The target is an acylphosphatase from Hyphomicrobiales, with the sequence: MSVDLFAFHVRITGKVQGVSYRAWTRDEAVQLGLTGWVRNEGDGSVSALIVGTSKSTSAMLERLWDGPSGSKVRAVDPQAIILDRALDGFVIADTV

The starting binder is a nanobody (VHH) of 112 residues: EVQLVESGGGLVQAGGSLRLSCVASGIDIEDRFLAWYRQPPGNERDWVATISKRGLYYADSVKGRFTVSRDNAKNTLYLQMNSLEPEDTATYYCWDQDTLIWGQGTLVTVSS

Modelled complex:
Amino acid sequence: MSVDLFAFHVRITGKVQGVSYRAWTRDEAVQLGLTGWVRNEGDGSVSALIVGTSKSTSAMLERLWDGPSGSKVRAVDPQAIILDRALDGFVIADTV
Amino acid sequence: EVQLVESGGGLVQAGGSLRLSCVASGIDIEDRFLAWYRQPPGNERDWVATISKRGLYYADSVKGRFTVSRDNAKNTLYLQMNSLEPEDTATYYCWDQDTLIWGQGTLVTVSS
């Protein structure tokens, strides 16, 4: 049962750009053994894709509320997605 | 000892409703991060809904049809399922983040 993998696209809003939020997110995700990515969005939000077990993804969803010093998270909005290919590592992706 | 026991599953026609219950013992469910997952026959387990002290979250496939809630006095997590579709057929599990405990599941079968 613990081997099931889940994928979430997460939208994070608030004071989350220009405050090292993406670097913080990558570091937390790596600690939890997640794969995926994090990026800034043109509207000022941050998006992340997180892939892992129920334990690691749920832990990450809780941590995303914290953020680094200087951030102020207003919302964390996950959406489950179907992922049809393996991801390697956790990376900071280009702003779109 | 922590236990989560799901109930309320059964056979229902498309368009019908069911309410699932997850009775907890050994923990107090107030303010906890609790979730419903489901496993369709022959498929992997999918996330359905989460309740935490931060809010309520739903998979897109169930938004507007399912409602997660808790009754602290009865130490019970609920999943109200309305407008059921055959694609909702699955074994439904409740899950507690702090203990990592899964319930044993309750089967929901939606017939067309």

Residues are numbered sequentially along each chain, not by an antibody convention. The site combines a helical face of the target, running from S54 to W65, with neighbouring strands that carry F6, F8, P78, Q79 and A80. At the start, the binder's F33 (CDR1), R54 (CDR2), and W95, Q97 and L100 (CDR3) lie against the helix. Its Y57 and Y58 (CDR2) and the framework residues Y37, W47 and D60 meet the strands.

All structures and effects on binding described here come from computation, not from experiment. Each round makes one mutation in the working design, meaning the best binder so far, and is judged against it.

## Round 1: Q97->M

As for Q97->M, the binder is predicted to end up binding worse. In CDR3, Q97 rests against the target's S58. Methionine has a similar length but lacks the polar amide. The variant has no reliable pose on the target, so it is unclear whether the lost amide or the shape of the new side chain is responsible. The mutation is dropped.

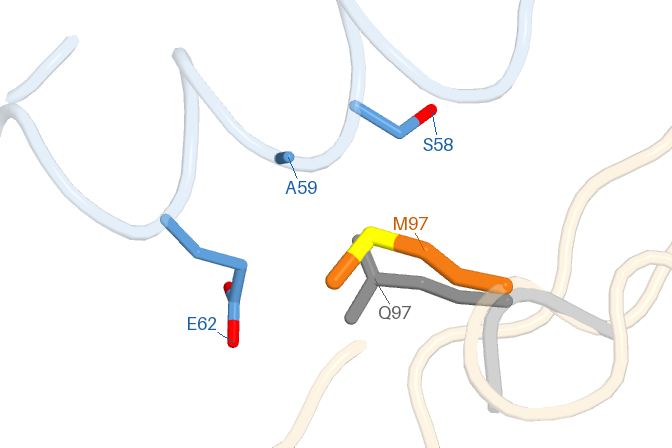
Q97->M beside the target's S58, A59 and E62, with the old side chain gray, the new one orange and target residues blue. These views use one predicted model apiece and draw its polar contacts as dashes; the text follows the consensus of the predictions, so the two can differ.

## Round 2: R54->L

The binder is changed by R54->L, and the expected consequence is impaired binding. The CDR2 arginine lies against the target's W65, where its long chain and flat, charged tip suit an indole ring. Leucine is shorter and uncharged, and the complex can no longer be modelled with confidence. Hydrophobicity alone seems insufficient here, and R54 stays.

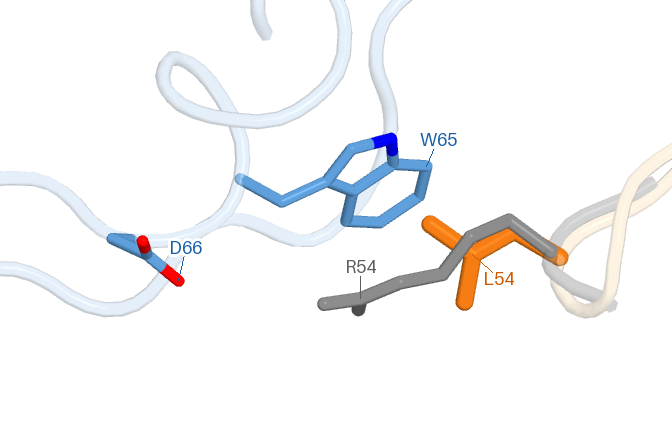
R54->L near the target's W65 and D66.

## Round 3: R54->M

With R54->M, the binder likely ranks below the working design in predicted binding. Methionine retains more of arginine's reach and flexibility than leucine does, and could in principle cover the target's W65. No dependable pose emerges, however, which suggests that the guanidinium group matters. The mutation is not kept.

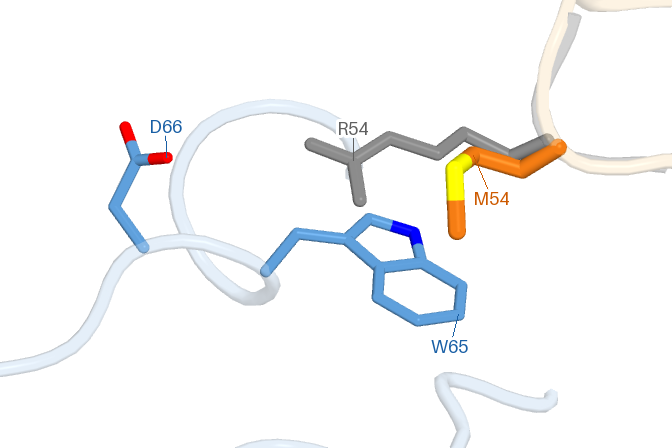
R54->M with the target's W65 and D66.

## Round 4: F33->Y

F33->Y yields a binder that is predicted to grip the target less firmly than the working design. In CDR1, F33 sits against the target's helix at S58 and E62. Tyrosine adds only a hydroxyl, yet the binder's placement becomes uncertain. That group may lack either room or a hydrogen-bonding partner, and phenylalanine is retained.

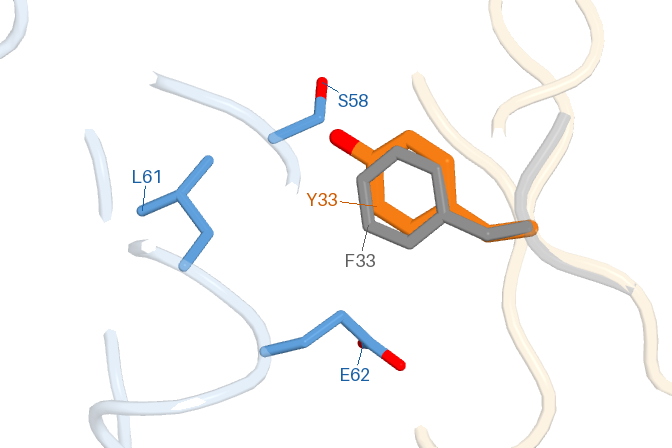
F33->Y facing the target's S58, L61 and E62.

## Round 5: R54->Q

In this binder, R54->Q reduces predicted binding. Glutamine can donate hydrogen bonds, but it is neutral and shorter than the arginine that covers the target's W65. Again no convincing complex forms. Polarity appears to be no substitute for arginine's combination of length and charge, so the working design is unchanged.

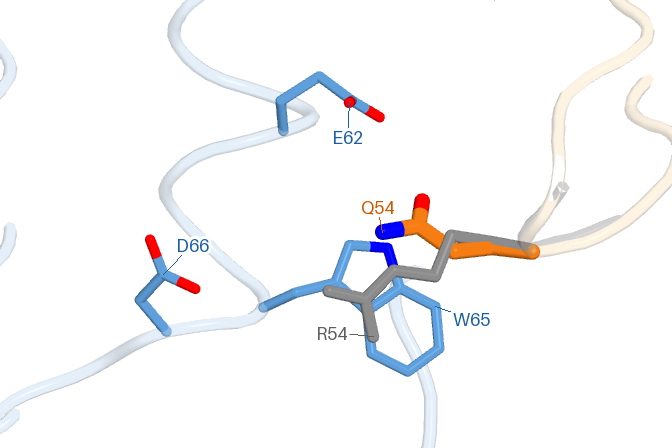
R54->Q near the target's E62, W65 and D66.

## Round 6: F33->I

As for F33->I, the modelled binder ends up binding worse. Isoleucine keeps the position hydrophobic, but replaces the flat ring lying on the target's S58 and E62 with a shorter, branched group. The variant cannot be placed reliably, perhaps because this contact depends on shape as well as nonpolar character. F33 remains.

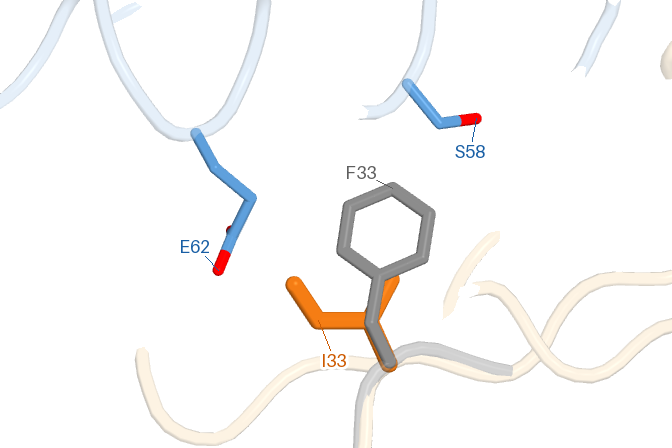
F33->I beside the target's S58 and E62.

## Round 7: T99->N

The binder is changed by T99->N, and what follows is a predicted enhancement of binding. Neither threonine nor asparagine at this CDR3 position touches the target consistently, and the differences appear elsewhere. The binder's W47 gains contact with the target's P78 and Q79, and its S52 forms a hydrogen bond to the target's E62. Meanwhile, the binder's Y37 leaves the target's F6, and its W95 loses the target's K55 and S58.

Asparagine favors different backbone conformations from the branched threonine, so it may reshape the loop and reseat the binder, although the contacts do not establish this. N99 enters the working design.

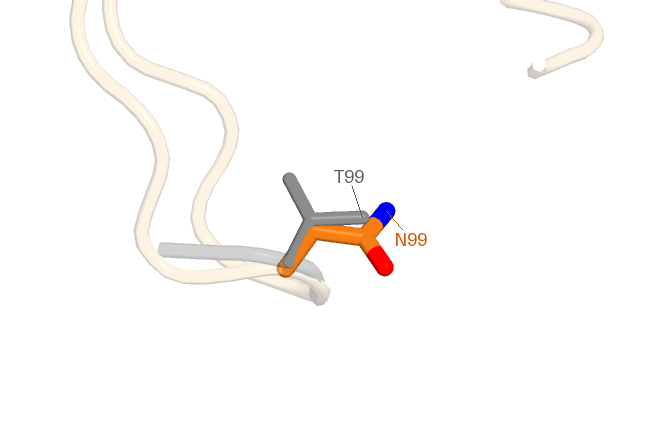
T99->N, with no target residue close enough to be drawn.

## Round 8: Y58->S

With Y58->S, the binder likely ranks alongside the working design in predicted binding. This CDR2 residue hydrogen-bonds to the target's Q79 through its own backbone, and serine preserves that bond. Elsewhere, the binder's Y37 regains the target's F6. The ring seems dispensable because the main chain makes the contact, but with no net gain Y58 is kept.

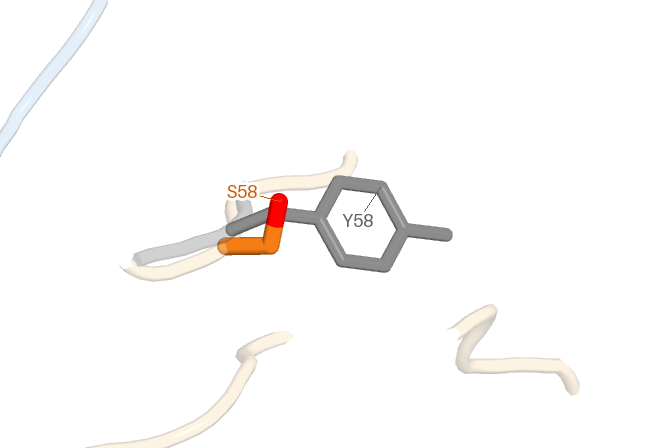
Y58->S, with no target residue within drawing range.

## Round 9: S52->N

S52->N yields a binder expected to grip the target far less firmly. The small hydroxyl of S52, in CDR2, hydrogen-bonds to the target's E62. Asparagine could also donate to a carboxylate, but it is larger and holds its donor farther out. No credible pose remains, suggesting tight limits on space or geometry. Serine stays.

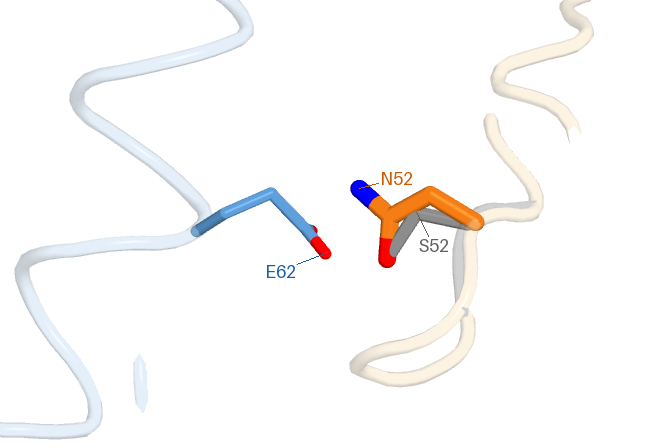
S52->N next to the target's E62.

## Round 10: F33->V

In this binder, F33->V sharply reduces predicted binding. In the current working design, F33 leans on the target's S58. Valine is smaller even than isoleucine and probably cannot fill the space left by the ring. The variant has no well-defined position on the target and is discarded.

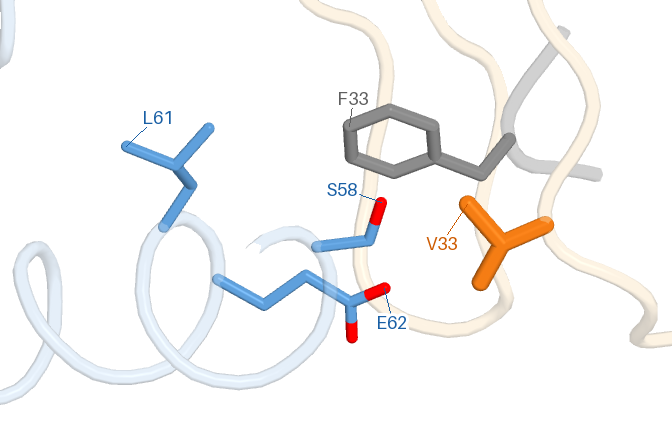
F33->V with the target's S58, L61 and E62.

## Round 11: S52->D

As for S52->D, the binder is predicted to end up binding much worse. Aspartate replaces the hydroxyl that donates to the target's E62 with a second carboxylate, and no trustworthy pose is found. Repulsion is plausible, but neutral asparagine also fares badly, so added bulk or loss of serine's precise bond may be the shared cause. S52 is retained.

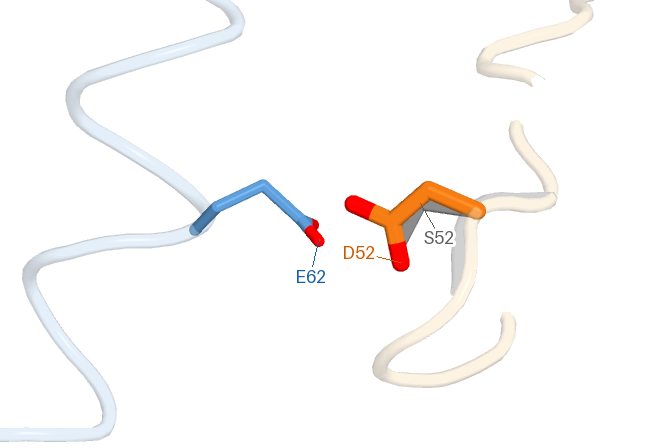
S52->D beside the target's E62.

## Round 12: R54->Y

The binder is changed by R54->Y, with severe impairment of binding as the computed result. In the current working design, R54 lies along the target's E62 and W65, hydrogen-bonds to the backbone of E62, and forms a salt bridge with D66. Tyrosine might stack on tryptophan but cannot supply the positive charge. The pose becomes unreliable, and the mutation is dropped.

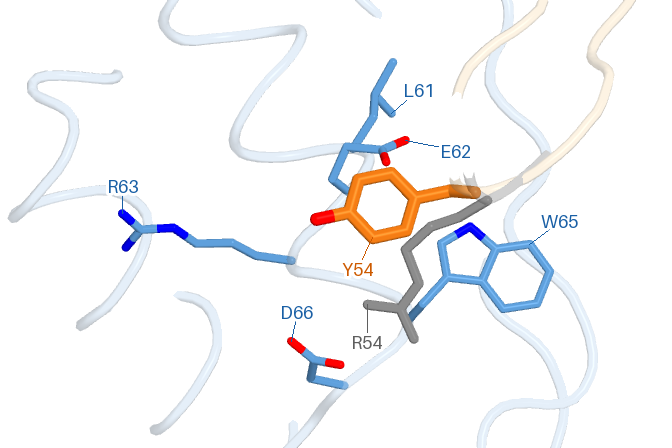
R54->Y among the target's L61, E62, R63, W65 and D66.

## Round 13: F33->Y

With F33->Y, now in the presence of N99, the binder likely ranks far below the working design in predicted binding. Phenylalanine contacts the target's S58, whereas the tyrosine variant again lacks a dependable pose. The same direction in both backgrounds supports the inference that the tip of the ring cannot accommodate a hydroxyl. F33 stays.

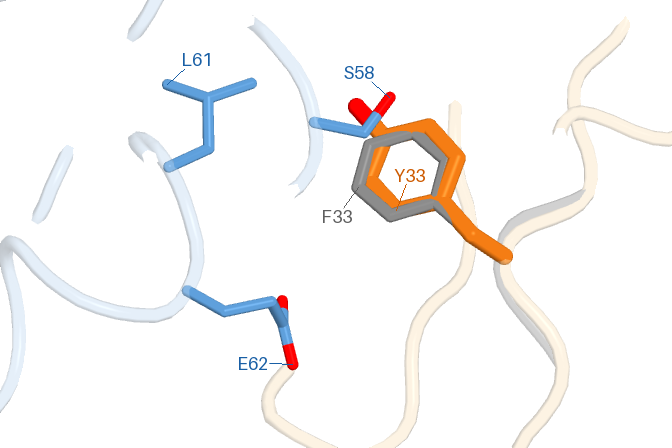
F33->Y near the target's S58, L61 and E62.

## Round 14: R54->I

R54->I yields a binder with a much looser predicted grip on the target. Isoleucine can offer neither arginine's hydrogen bond to the backbone of the target's E62 nor its salt bridge to D66, and it has less reach across W65. The complex is left unresolved. Every replacement tried here removes the guanidinium, which is plausibly their common problem, and R54 is kept.

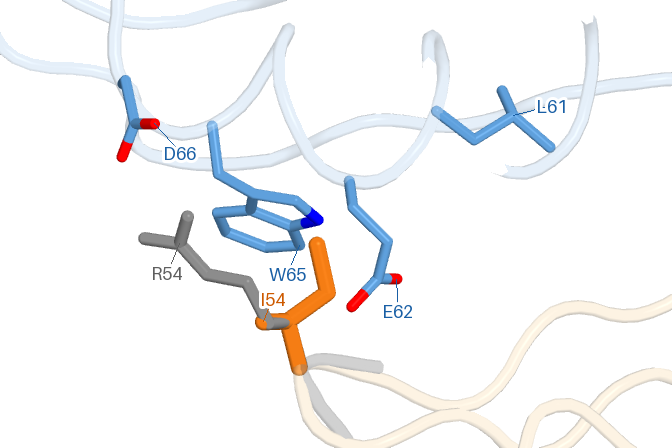
R54->I with the target's L61, E62, W65 and D66.

## Round 15: Q97->F

In this binder, Q97->F greatly boosts predicted binding. In the working design, Q97 touches the target's S54, K55 and S58 and hydrogen-bonds to the backbone of K55. Phenylalanine gives up K55 but keeps S54 and S58, reaches the strand residues F6 and F8, and bonds to S54 through its own backbone. The binder's F33 also gains the target's L61, while its W47 loses the target's F8 and P78 and its Y57 loses the target's V76.

The ring appears to bridge helix and strand by joining the target's pair of aromatic residues. Since methionine is unfavorable here, albeit in an earlier background, a rigid aromatic shape probably matters more than hydrophobicity alone. F97 is carried forward.

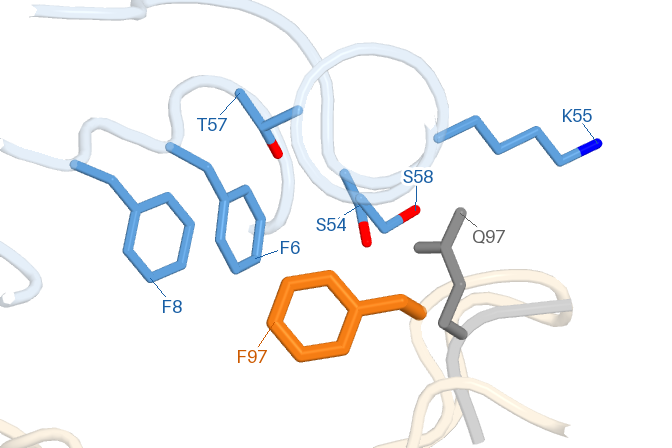
Q97->F among the target's F6, F8, S54, K55, T57 and S58.

## Round 16: L100->E

As for L100->E, the binder is predicted to end up binding better. In CDR3, L100 only grazes the target's S54 and K55, whereas glutamate settles against S54. A polar side chain may suit this polar end of the helix better than a poorly buried leucine. The positive charge of the target's K55 could also help, although no salt bridge appears. E100 joins the working design.

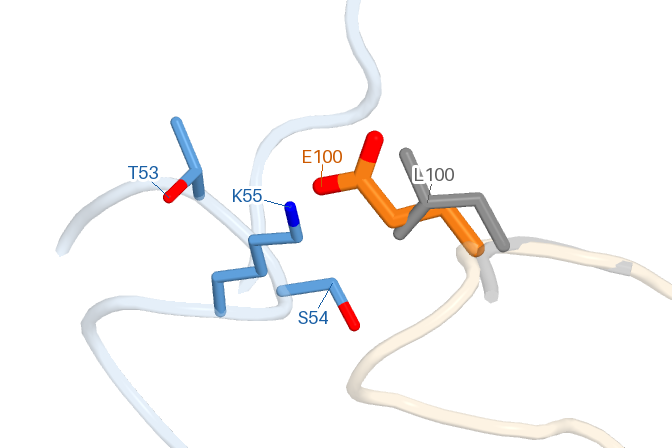
L100->E beside the target's T53, S54 and K55.

## Round 17: E30->K

The binder is changed by E30->K, and no net effect on binding is predicted. Neither residue at this CDR1 position makes a lasting contact with the target, which probably explains why even a charge reversal is tolerated. The working design keeps E30.

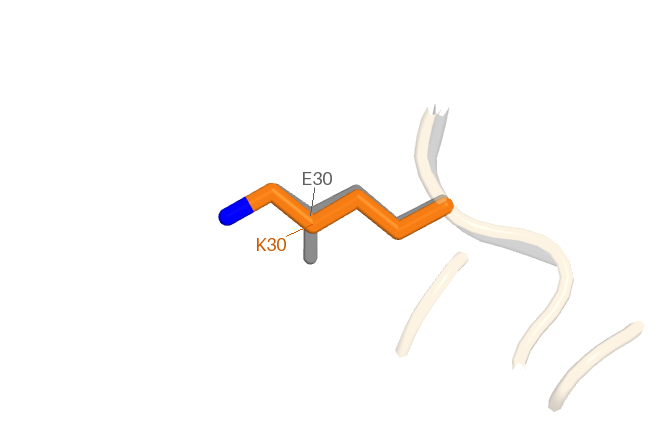
E30->K, with no target residue near enough to show.

## Round 18: R32->K

With R32->K, the binder likely ranks level with the working design in predicted binding. The mutation preserves a positive charge in CDR1. Although it neighbours the binder's F33, position 32 does not steadily engage the target with either side chain, so little appears to be at stake. R32 remains.

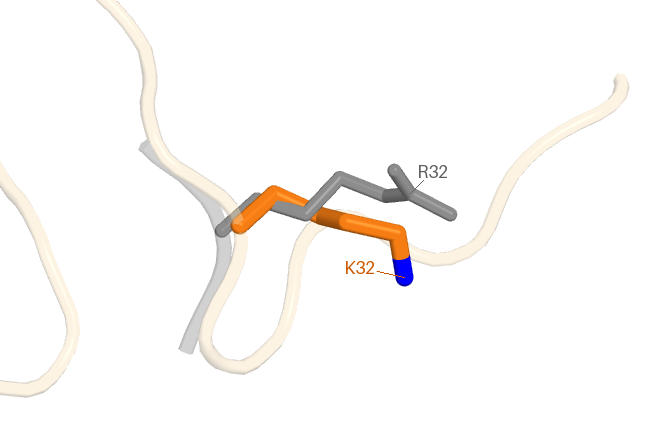
R32->K, with no target residue in drawing range.

## Round 19: D28->S

D28->S yields a binder expected to grip the target about as firmly as the working design. It removes a negative charge from CDR1, but neither aspartate nor serine holds a contact with the target. The position seems peripheral to recognition, and the mutation is not adopted.

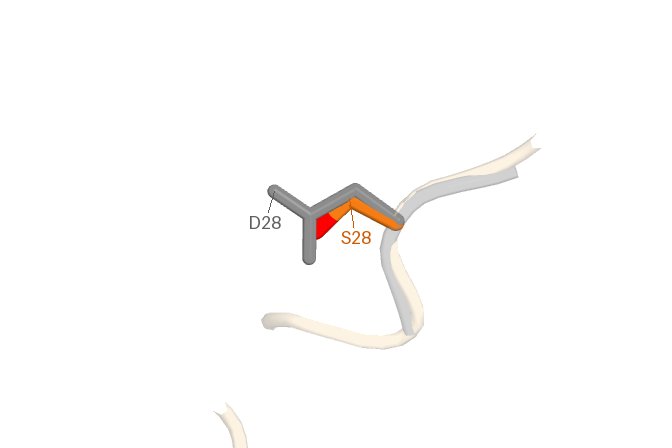
D28->S, with no target residue close enough to appear.

## The final design and what the target favors

The best design overall carries Q97->F, T99->N and L100->E. It has a confidently modelled interface and is predicted to bind far better than the starting nanobody. Its sequence is: EVQLVESGGGLVQAGGSLRLSCVASGIDIEDRFLAWYRQPPGNERDWVATISKRGLYYADSVKGRFTVSRDNAKNTLYLQMNSLEPEDTATYYCWDFDNEIWGQGTLVTVSS

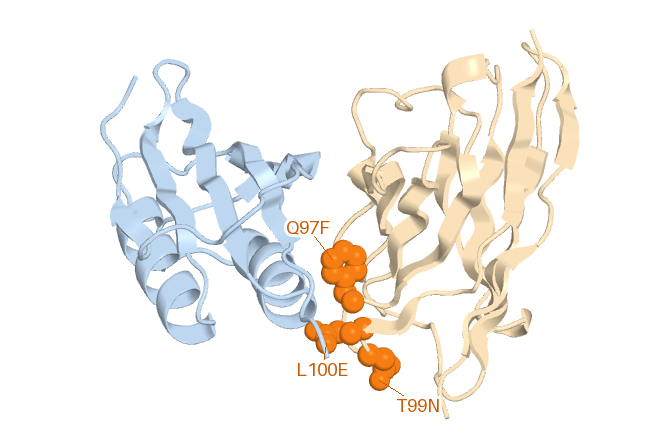
The final complex, with the target pale blue, the binder pale orange and side chains that differ from the start as orange spheres.

The predictions favor aromatic packing across the target's helix and adjacent strand. The binder's F97, the source of the largest gain, covers the target's F6, F8, S54 and S58, while its F33 lies on the target's S58, L61 and E62. Phenylalanine is preferred at both positions. The binder's W95 adds contact with the target's F6 and a hydrogen bond to S54.

The acidic part of the helix favors precisely placed donors: a small serine at binder position 52 for the target's E62, and arginine at binder position 54 for its E62, W65 and D66. In CDR3, glutamate is favored over leucine at 100, and asparagine over threonine at 99, the latter apparently acting indirectly.

The target's strand around Q79 is held by the backbone of the binder's Y58, where serine serves equally well, and by its W47 and D60. The binder's Y57 meets the target's W65 and P78, and its E44 touches the target's I82. Apart from position 58, these supporting contacts are untested by mutation.

The changes to avoid in the binder, according to the predictions, are tyrosine or branched aliphatic residues at 33, asparagine or aspartate at 52, uncharged replacements at 54, and methionine at 97. The mutations tried at 28, 30 and 32 are tolerated but offer no predicted gain in binding.